A loop phenylalanine, flanked by an aspartate and an isoleucine, marked the site on the bacterial protein YahA addressed here by a 125-residue nanobody. The site also took in the target's N-terminus and neighbouring helical residues. All structures and binding outcomes below came from computational prediction, and none was measured.

Target sequence: MIAQTILQQIGGRRFAAMTGSRDFINMGNGLRMSLAKNKTSANRLDITYDEGLDLYNMRFYRKTFSKKTFECNTKDIAGYEGVYCDMLEDIFTQVTGLYTRF

Starting nanobody: QVQLQESGGGLVQAGGSLRLSCAASGRSVSDYGMGWFRQAPGKEREFVATISVFDDSTYYTDSVKGRFTISRDNAKNTVYLQMNSLKPDDTAVYYCAASHYLDRLVTRPSEYAYWGQGTQVTVSS

Predicted starting complex, target first:
Amino acid sequence: MIAQTILQQIGGRRFAAMTGSRDFINMGNGLRMSLAKNKTSANRLDITYDEGLDLYNMRFYRKTFSKKTFECNTKDIAGYEGVYCDMLEDIFTQVTGLYTRF
Amino acid sequence: QVQLQESGGGLVQAGGSLRLSCAASGRSVSDYGMGWFRQAPGKEREFVATISVFDDSTYYTDSVKGRFTISRDNAKNTVYLQMNSLKPDDTAVYYCAASHYLDRLVTRPSEYAYWGQGTQVTVSS
Repeated sequence: MIAQTILQQIGGRRFAAMTGSRDFINMGNGLRMSLAKNKTSANRLDITYDEGLDLYNMRFYRKTFSKKTFECNTKDIAGYEGVYCDMLEDIFTQVTGLYTRF
Repeated sequence: QVQLQESGGGLVQAGGSLRLSCAASGRSVSDYGMGWFRQAPGKEREFVATISVFDDSTYYTDSVKGRFTISRDNAKNTVYLQMNSLKPDDTAVYYCAASHYLDRLVTRPSEYAYWGQGTQVTVSS
């Protein structure tokens, strides 16, 4: 439910089509997605719900798997706390350079 | 977090029809990618059908295309597998499963987080 609400608030099918974002995952407390190539090295975004504030947190990061070391590596790229639902698209574009609508 | 319970299995003659139900509780089926799998004795669990959350897109394994239909009834919190033109090769335990993916047509068992206990379908020749 939280994940589906976040997806609708960020633009749903329009958002996915415009940005090339995919692999939307219900985290229980939020929404995870895979990012298309963008102006950063981030390849994932987690949007989580803060019940206390009734606001969102956004975490843009890069997750990679090294076949040489068999290790998963995670690098944080950008983070935003206390995000209003109507700011999700603007922050997405600010970080990634990908437009969410025409 | 979601509990799944299959029903509707049984014995049916070849050429017959059967409708499996997967009742969900604890969470809504609308929040999960839903799938059906089956396992015949001595074989590995195989993918049958899936339906996505994003747009209700469906995908079927080749052997059931045109015969089986997956559907979702959000009001009853239930997923169905309508099985027509049944063949003896369809004999298996059928499992309902739920995935955290919202937009993918998920075919691999490892990508499903929650599973029902299964219902036996036996198709006699």

Residues were numbered sequentially along each chain, not by an antibody scheme. Every mutation was made in the nanobody, and each variant was compared with the baseline, the best design up to that point.

## Variant 1: positions 53 and 54

Two CDR2 mutations were combined, V to E at position 53 and F to Y at position 54. V53 had grazed target Q4, while F54 lay against target L7, G12, R13 and A16. Predicted affinity fell sharply, and no reliable complex was modelled. A new charge or a hydroxyl may have been unwelcome on this partly nonpolar surface, but the two effects could not be separated.

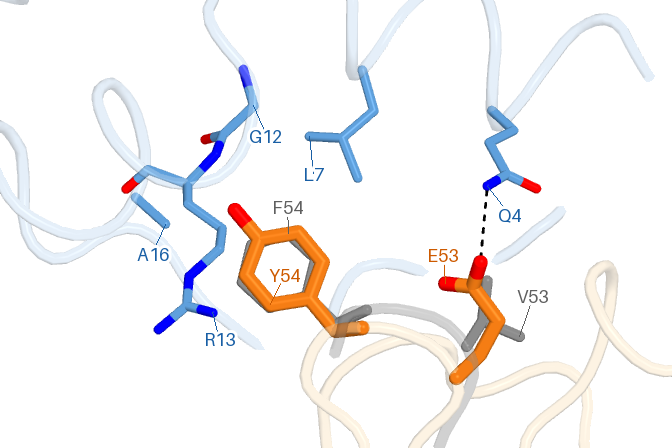
V53E and F54Y beside target Q4, L7, G12, R13 and A16, with old side chains gray, new ones orange and target residues blue. These views use one predicted model apiece and draw its polar contacts as dashes; the text follows the consensus of the predictions, so the two can differ.

## Variant 2: position 104

The mutation was R to N at position 104, where the CDR3 arginine had rested against target D23. Predicted affinity decreased, and the binding mode became uncertain. The shorter, neutral asparagine perhaps lost a useful attraction to that aspartate.

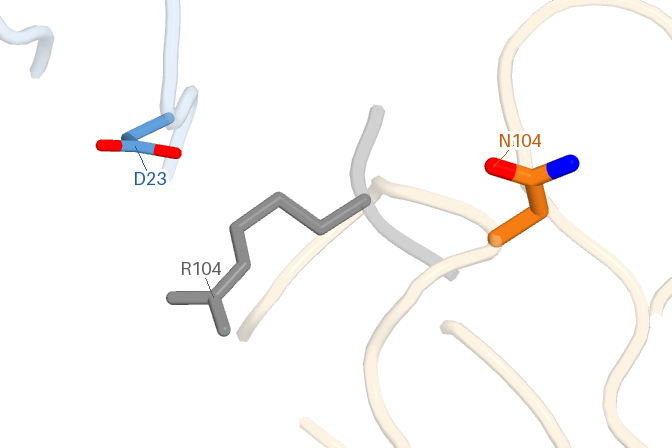
R104N near target D23, with the variant superimposed on the baseline pose.

## Variant 3: position 100

In CDR3, H was changed to G at position 100. The histidine had packed against target N26 and hydrogen-bonded to its backbone through both main chain and side chain. The variant scored below the baseline and had no dependable pose. Glycine removed the side chain and probably loosened the loop.

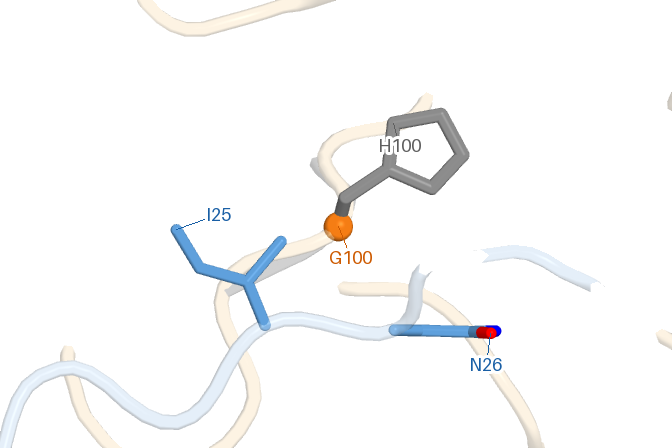
H100G beside target I25 and N26.

## Variant 4: positions 102 and 104

This variant paired L to F at position 102 with R to L at position 104. L102 had packed against target F24 and shared a main-chain hydrogen bond with it, and R104 had touched target D23. The modelled interface deteriorated severely, leaving no trustworthy geometry. Added bulk, lost charge or both could have been responsible.

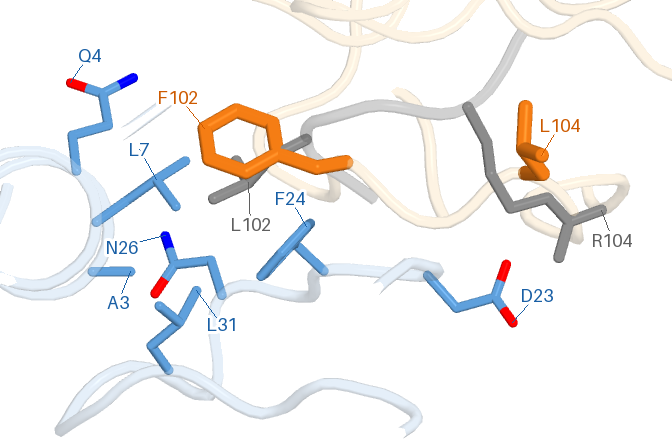
L102F and R104L with target A3, Q4, L7, D23, F24, N26 and L31.

## Variant 5: position 104

R to L at position 104 was next made alone, again replacing the arginine beside target D23. Predicted affinity fell, and the nanobody could not be placed with confidence. Two neutral replacements had now fared poorly, consistent with a preference for positive charge. The drop was smaller than in variant 4, suggesting that F102 had carried its own cost there.

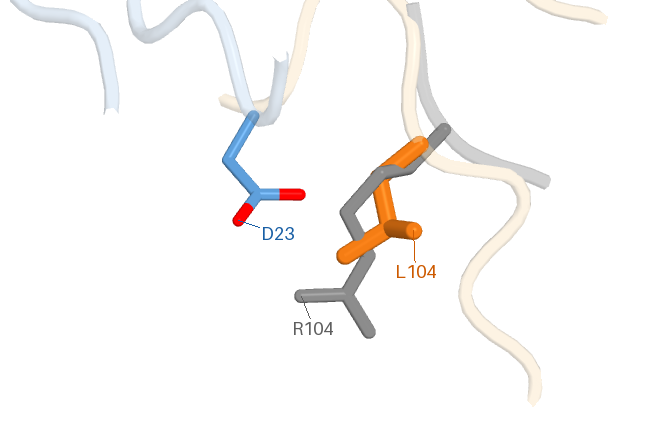
R104L beside target D23.

## Variant 6: positions 102 and 103

The mutations were L to R at position 102 and D to P at position 103. L102 had lain against target F24, while D103 had contacted target D23 and F24 and hydrogen-bonded to their backbones. A large decrease in predicted affinity followed, with no reliable pose. Arginine put charge at a hydrophobic contact and proline could not reproduce the aspartate's hydrogen bonds, so either might have sufficed.

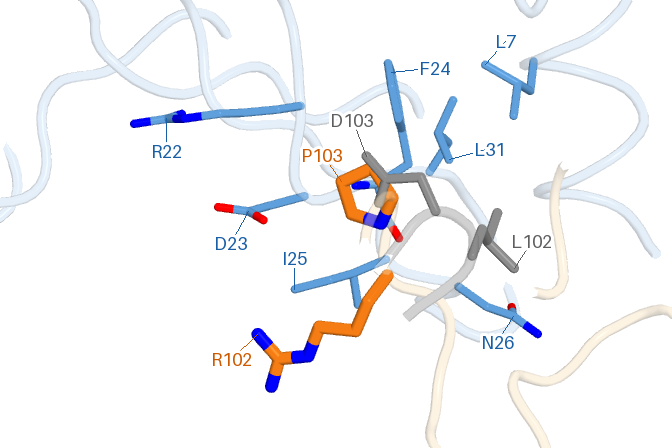
L102R and D103P, superimposed on the baseline pose, with target L7, R22 to N26 and L31.

## Variant 7: positions 102 and 103

The same pair, which gripped target D23 and F24, received L to H at position 102 and D to L at position 103. This variant scored far below the baseline, and its placement was unresolved. Making the nonpolar residue polar and the polar one nonpolar plausibly mismatched both with the target loop.

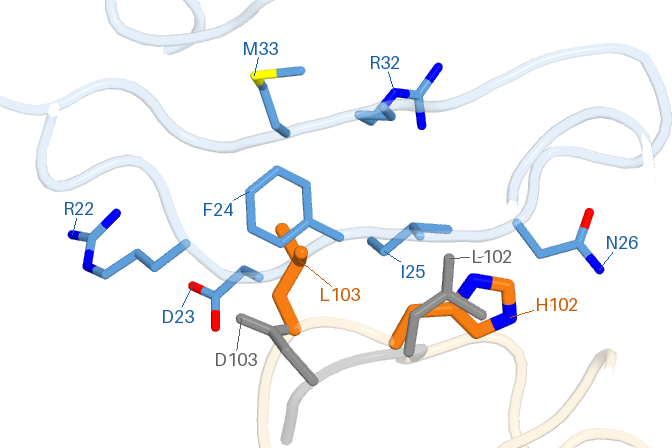
L102H and D103L, overlaid on the baseline pose, with target R22 to N26, R32 and M33.

## Variant 8: positions 103 and 104

D to S at position 103 accompanied R to F at position 104. Both original residues had touched target D23, the aspartate doing so despite their like charges. Predicted affinity dropped steeply, and no convincing complex emerged. Any relief of repulsion was apparently outweighed by the loss of the aspartate's hydrogen bonds, the arginine's charge, or both.

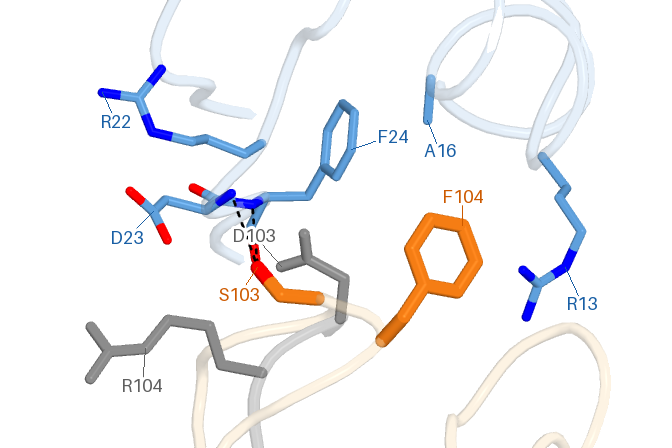
D103S and R104F with target R13, A16, R22, D23 and F24.

## Variant 9: position 31

In CDR1, D was changed to L at position 31. The aspartate had packed against target M1 and hydrogen-bonded to its backbone. The modelled interface deteriorated, and the pose was no longer well defined. Leucine is similar in shape but has no side-chain acceptor, which probably explained the loss.

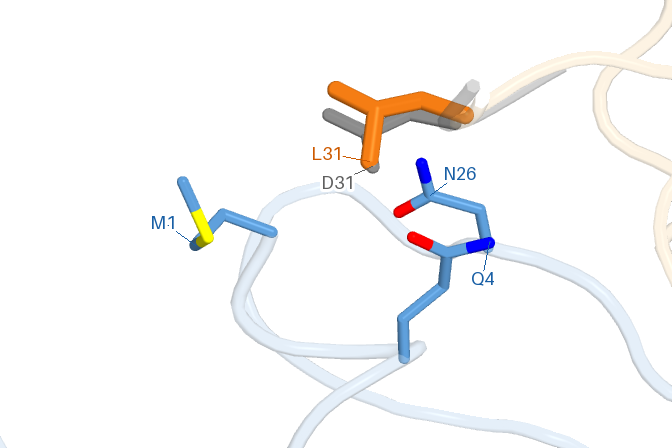
D31L near target M1, Q4 and N26.

## Variant 10: position 54

The mutation F to I at position 54 replaced the ring lying on target L7, G12, R13 and A16. Predicted affinity rose substantially, and this variant became the baseline. I54 retained those contacts except for A16. Elsewhere, nanobody D31 gained hydrogen bonds to the backbones of target I2 and Q4, plus one from its own backbone to target N26, while nanobody R104 lost its packing on target D23. The compact, branched side chain may have let the nanobody settle closer to the target's N-terminus.

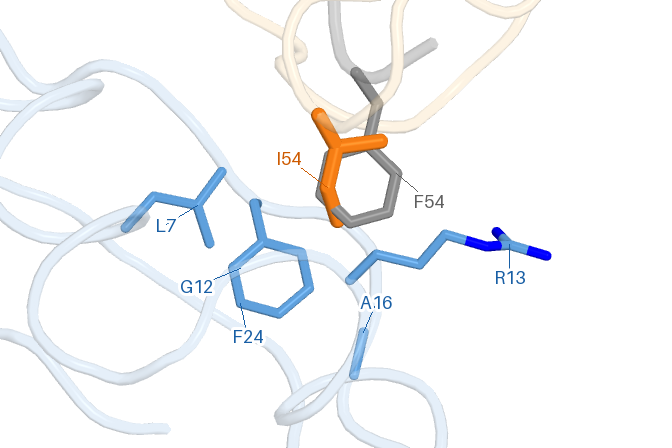
F54I with target L7, G12, R13, A16 and F24.

## Variant 11: position 54

On the new baseline, I was changed to Y at position 54, where isoleucine touched target L7, G12 and R13. Predicted affinity decreased greatly, and no pose could be trusted. Together with the earlier variants, this suggested a patch that tolerated phenylalanine but preferred a smaller, purely nonpolar group.

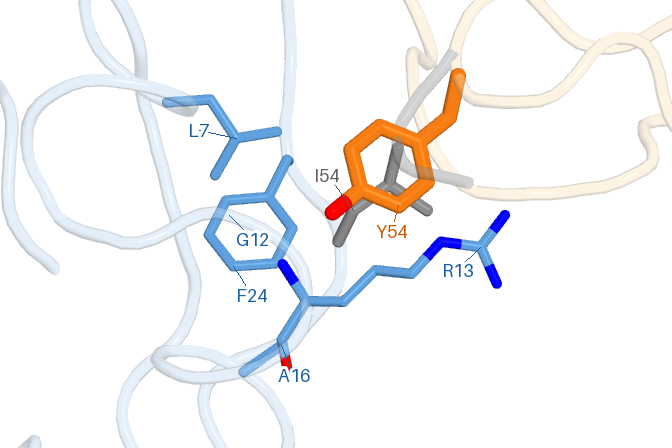
I54Y with target L7, G12, R13, A16 and F24.

## Variant 12: positions 30 and 55

S to I at position 30 in CDR1 was combined with D to E at position 55 in CDR2. S30 had only brushed target M1 and Q4, whereas D55 had packed against target R13 and formed a salt bridge with it. The result scored well below the baseline and lacked a reliable binding mode. Glutamate preserved the charge, so its extra length or crowding by isoleucine was the likelier cause.

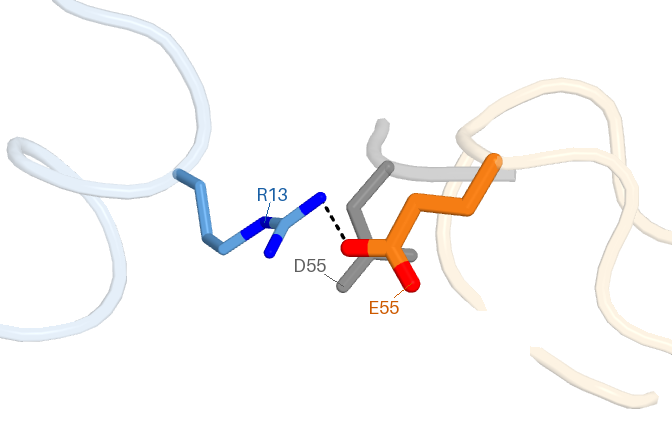
D55E beside target R13.

## Variant 13: position 101

The CDR3 mutation Y to N at position 101 replaced a ring that had rested on target D23 and I25. The modelled interface improved, and the mutation was carried forward. N101 touched only I25, and nanobody R104 now formed a salt bridge with target D23. Removing the ring may have given the arginine access to the carboxylate.

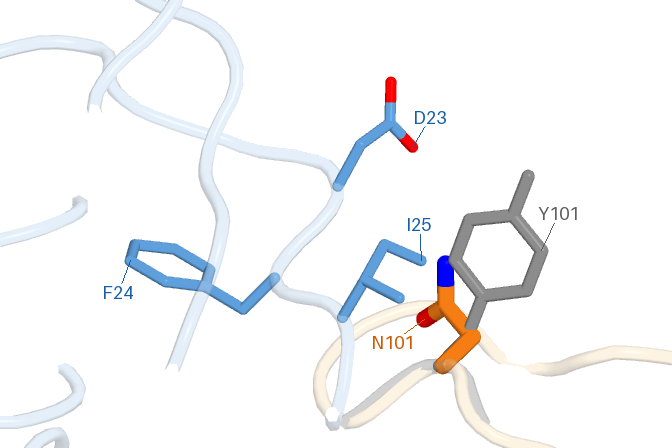
Y101N with target D23, F24 and I25.

## Variant 14: position 31

D was changed to Y at position 31. The aspartate had been hydrogen-bonding to the backbones of target M1, I2 and Q4, as well as contacting target N26 through its own main chain. Predicted affinity fell markedly, with no dependable pose. A bulky phenol was presumably unable to replace a small carboxylate at the start of the target helix, where backbone amides lack partners.

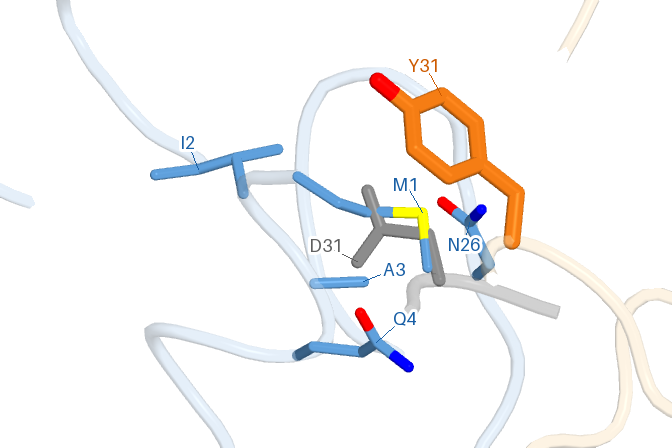
D31Y with target M1 to Q4 and N26.

## Variant 15: position 103

The mutation D to Y at position 103 replaced the side chain bonded to the backbones of target D23 and F24. The variant scored far below the baseline, and the complex was poorly defined. This single mutation suggested that the aspartate's small size and hydrogen bonding mattered more than its repulsion from target D23.

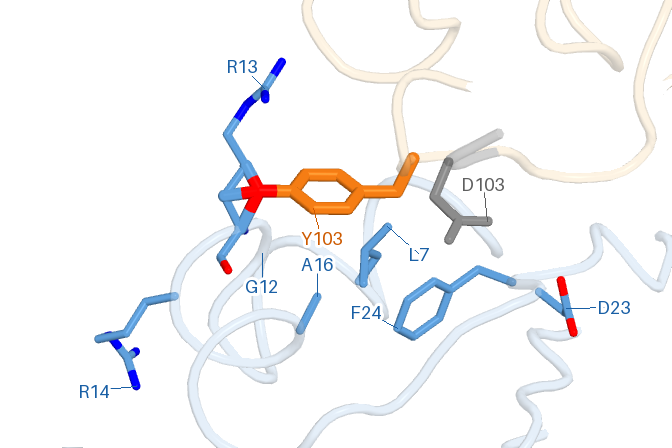
D103Y with target L7, G12, R13, R14, A16, D23 and F24.

## Variant 16: positions 100 and 106

Two CDR3 mutations were made, H to R at position 100 and V to L at position 106. H100 had hydrogen-bonded to the backbone of target N26, and V106 had made no consistent target contact. Predicted affinity increased, and both mutations entered the baseline. R100 kept the same kinds of hydrogen bond, unlike what glycine could offer, and L106 likewise had no stable partner on the target. The contacts did not explain the gain, and neither mutation could be credited alone.

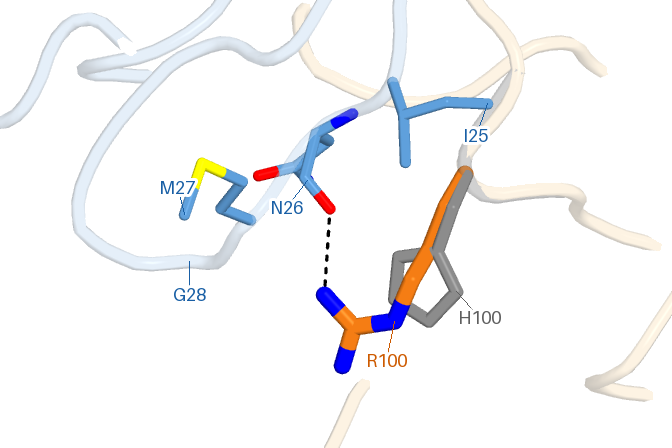
H100R with target I25, N26, M27 and G28.

## Variant 17: position 31

D to L at position 31 was revisited on this baseline, where the aspartate bonded to the backbones of target M1, I2 and Q4 and packed against target M1 and N26. Predicted affinity fell steeply. L31 still touched M1 and kept its main-chain bond to N26, but the side-chain hydrogen bonds vanished. Nanobody S30 gained a hydrogen bond to target Q4, while nanobody V53 and L102 lost contact with target Q4 and A3, respectively. Packing apparently could not substitute for the carboxylate.

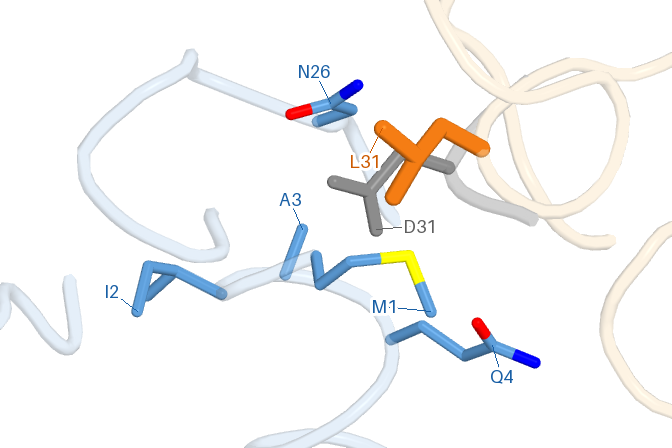
D31L with target M1 to Q4 and N26.

## Final design and site preferences

The best design was variant 16, carrying I54, R100, N101 and L106. It scored far above the starting nanobody, and its interface was predicted with confidence.

Final sequence: QVQLQESGGGLVQAGGSLRLSCAASGRSVSDYGMGWFRQAPGKEREFVATISVIDDSTYYTDSVKGRFTISRDNAKNTVYLQMNSLKPDDTAVYYCAASRNLDRLLTRPSEYAYWGQGTQVTVSS

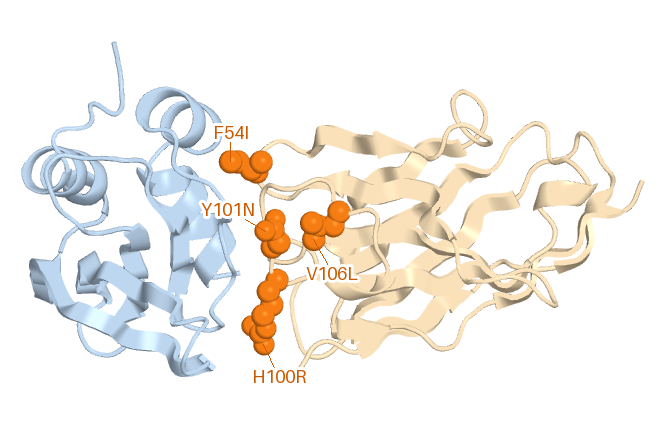
The final complex, with the target pale blue, the nanobody pale orange and side chains that differ from the start as orange spheres.

The predictions favored aspartate at nanobody position 31, accepting backbone hydrogen bonds from the target's N-terminus, and at 103, bonding to the backbones of target D23 and F24. They favored compact hydrophobic residues over the nonpolar surface: isoleucine at 54 against target L7, G12, R13 and F24, and leucine at 102 against target A3, L7 and F24. Main-chain bonds from positions 100 and 102 held target N26 and F24, with a hydrogen-bonding side chain preferred to glycine at 100. Salt bridges joined nanobody D55 to target R13 and nanobody R104 to target D23, the latter appearing once asparagine replaced tyrosine at 101.

The predictions disfavored tyrosine at 31, 54 and 103, leucine at 31, and neutral residues at 104. Replacements at 30, 53, 55 and 102 fared poorly only in combination with other mutations, so those preferences remained less certain.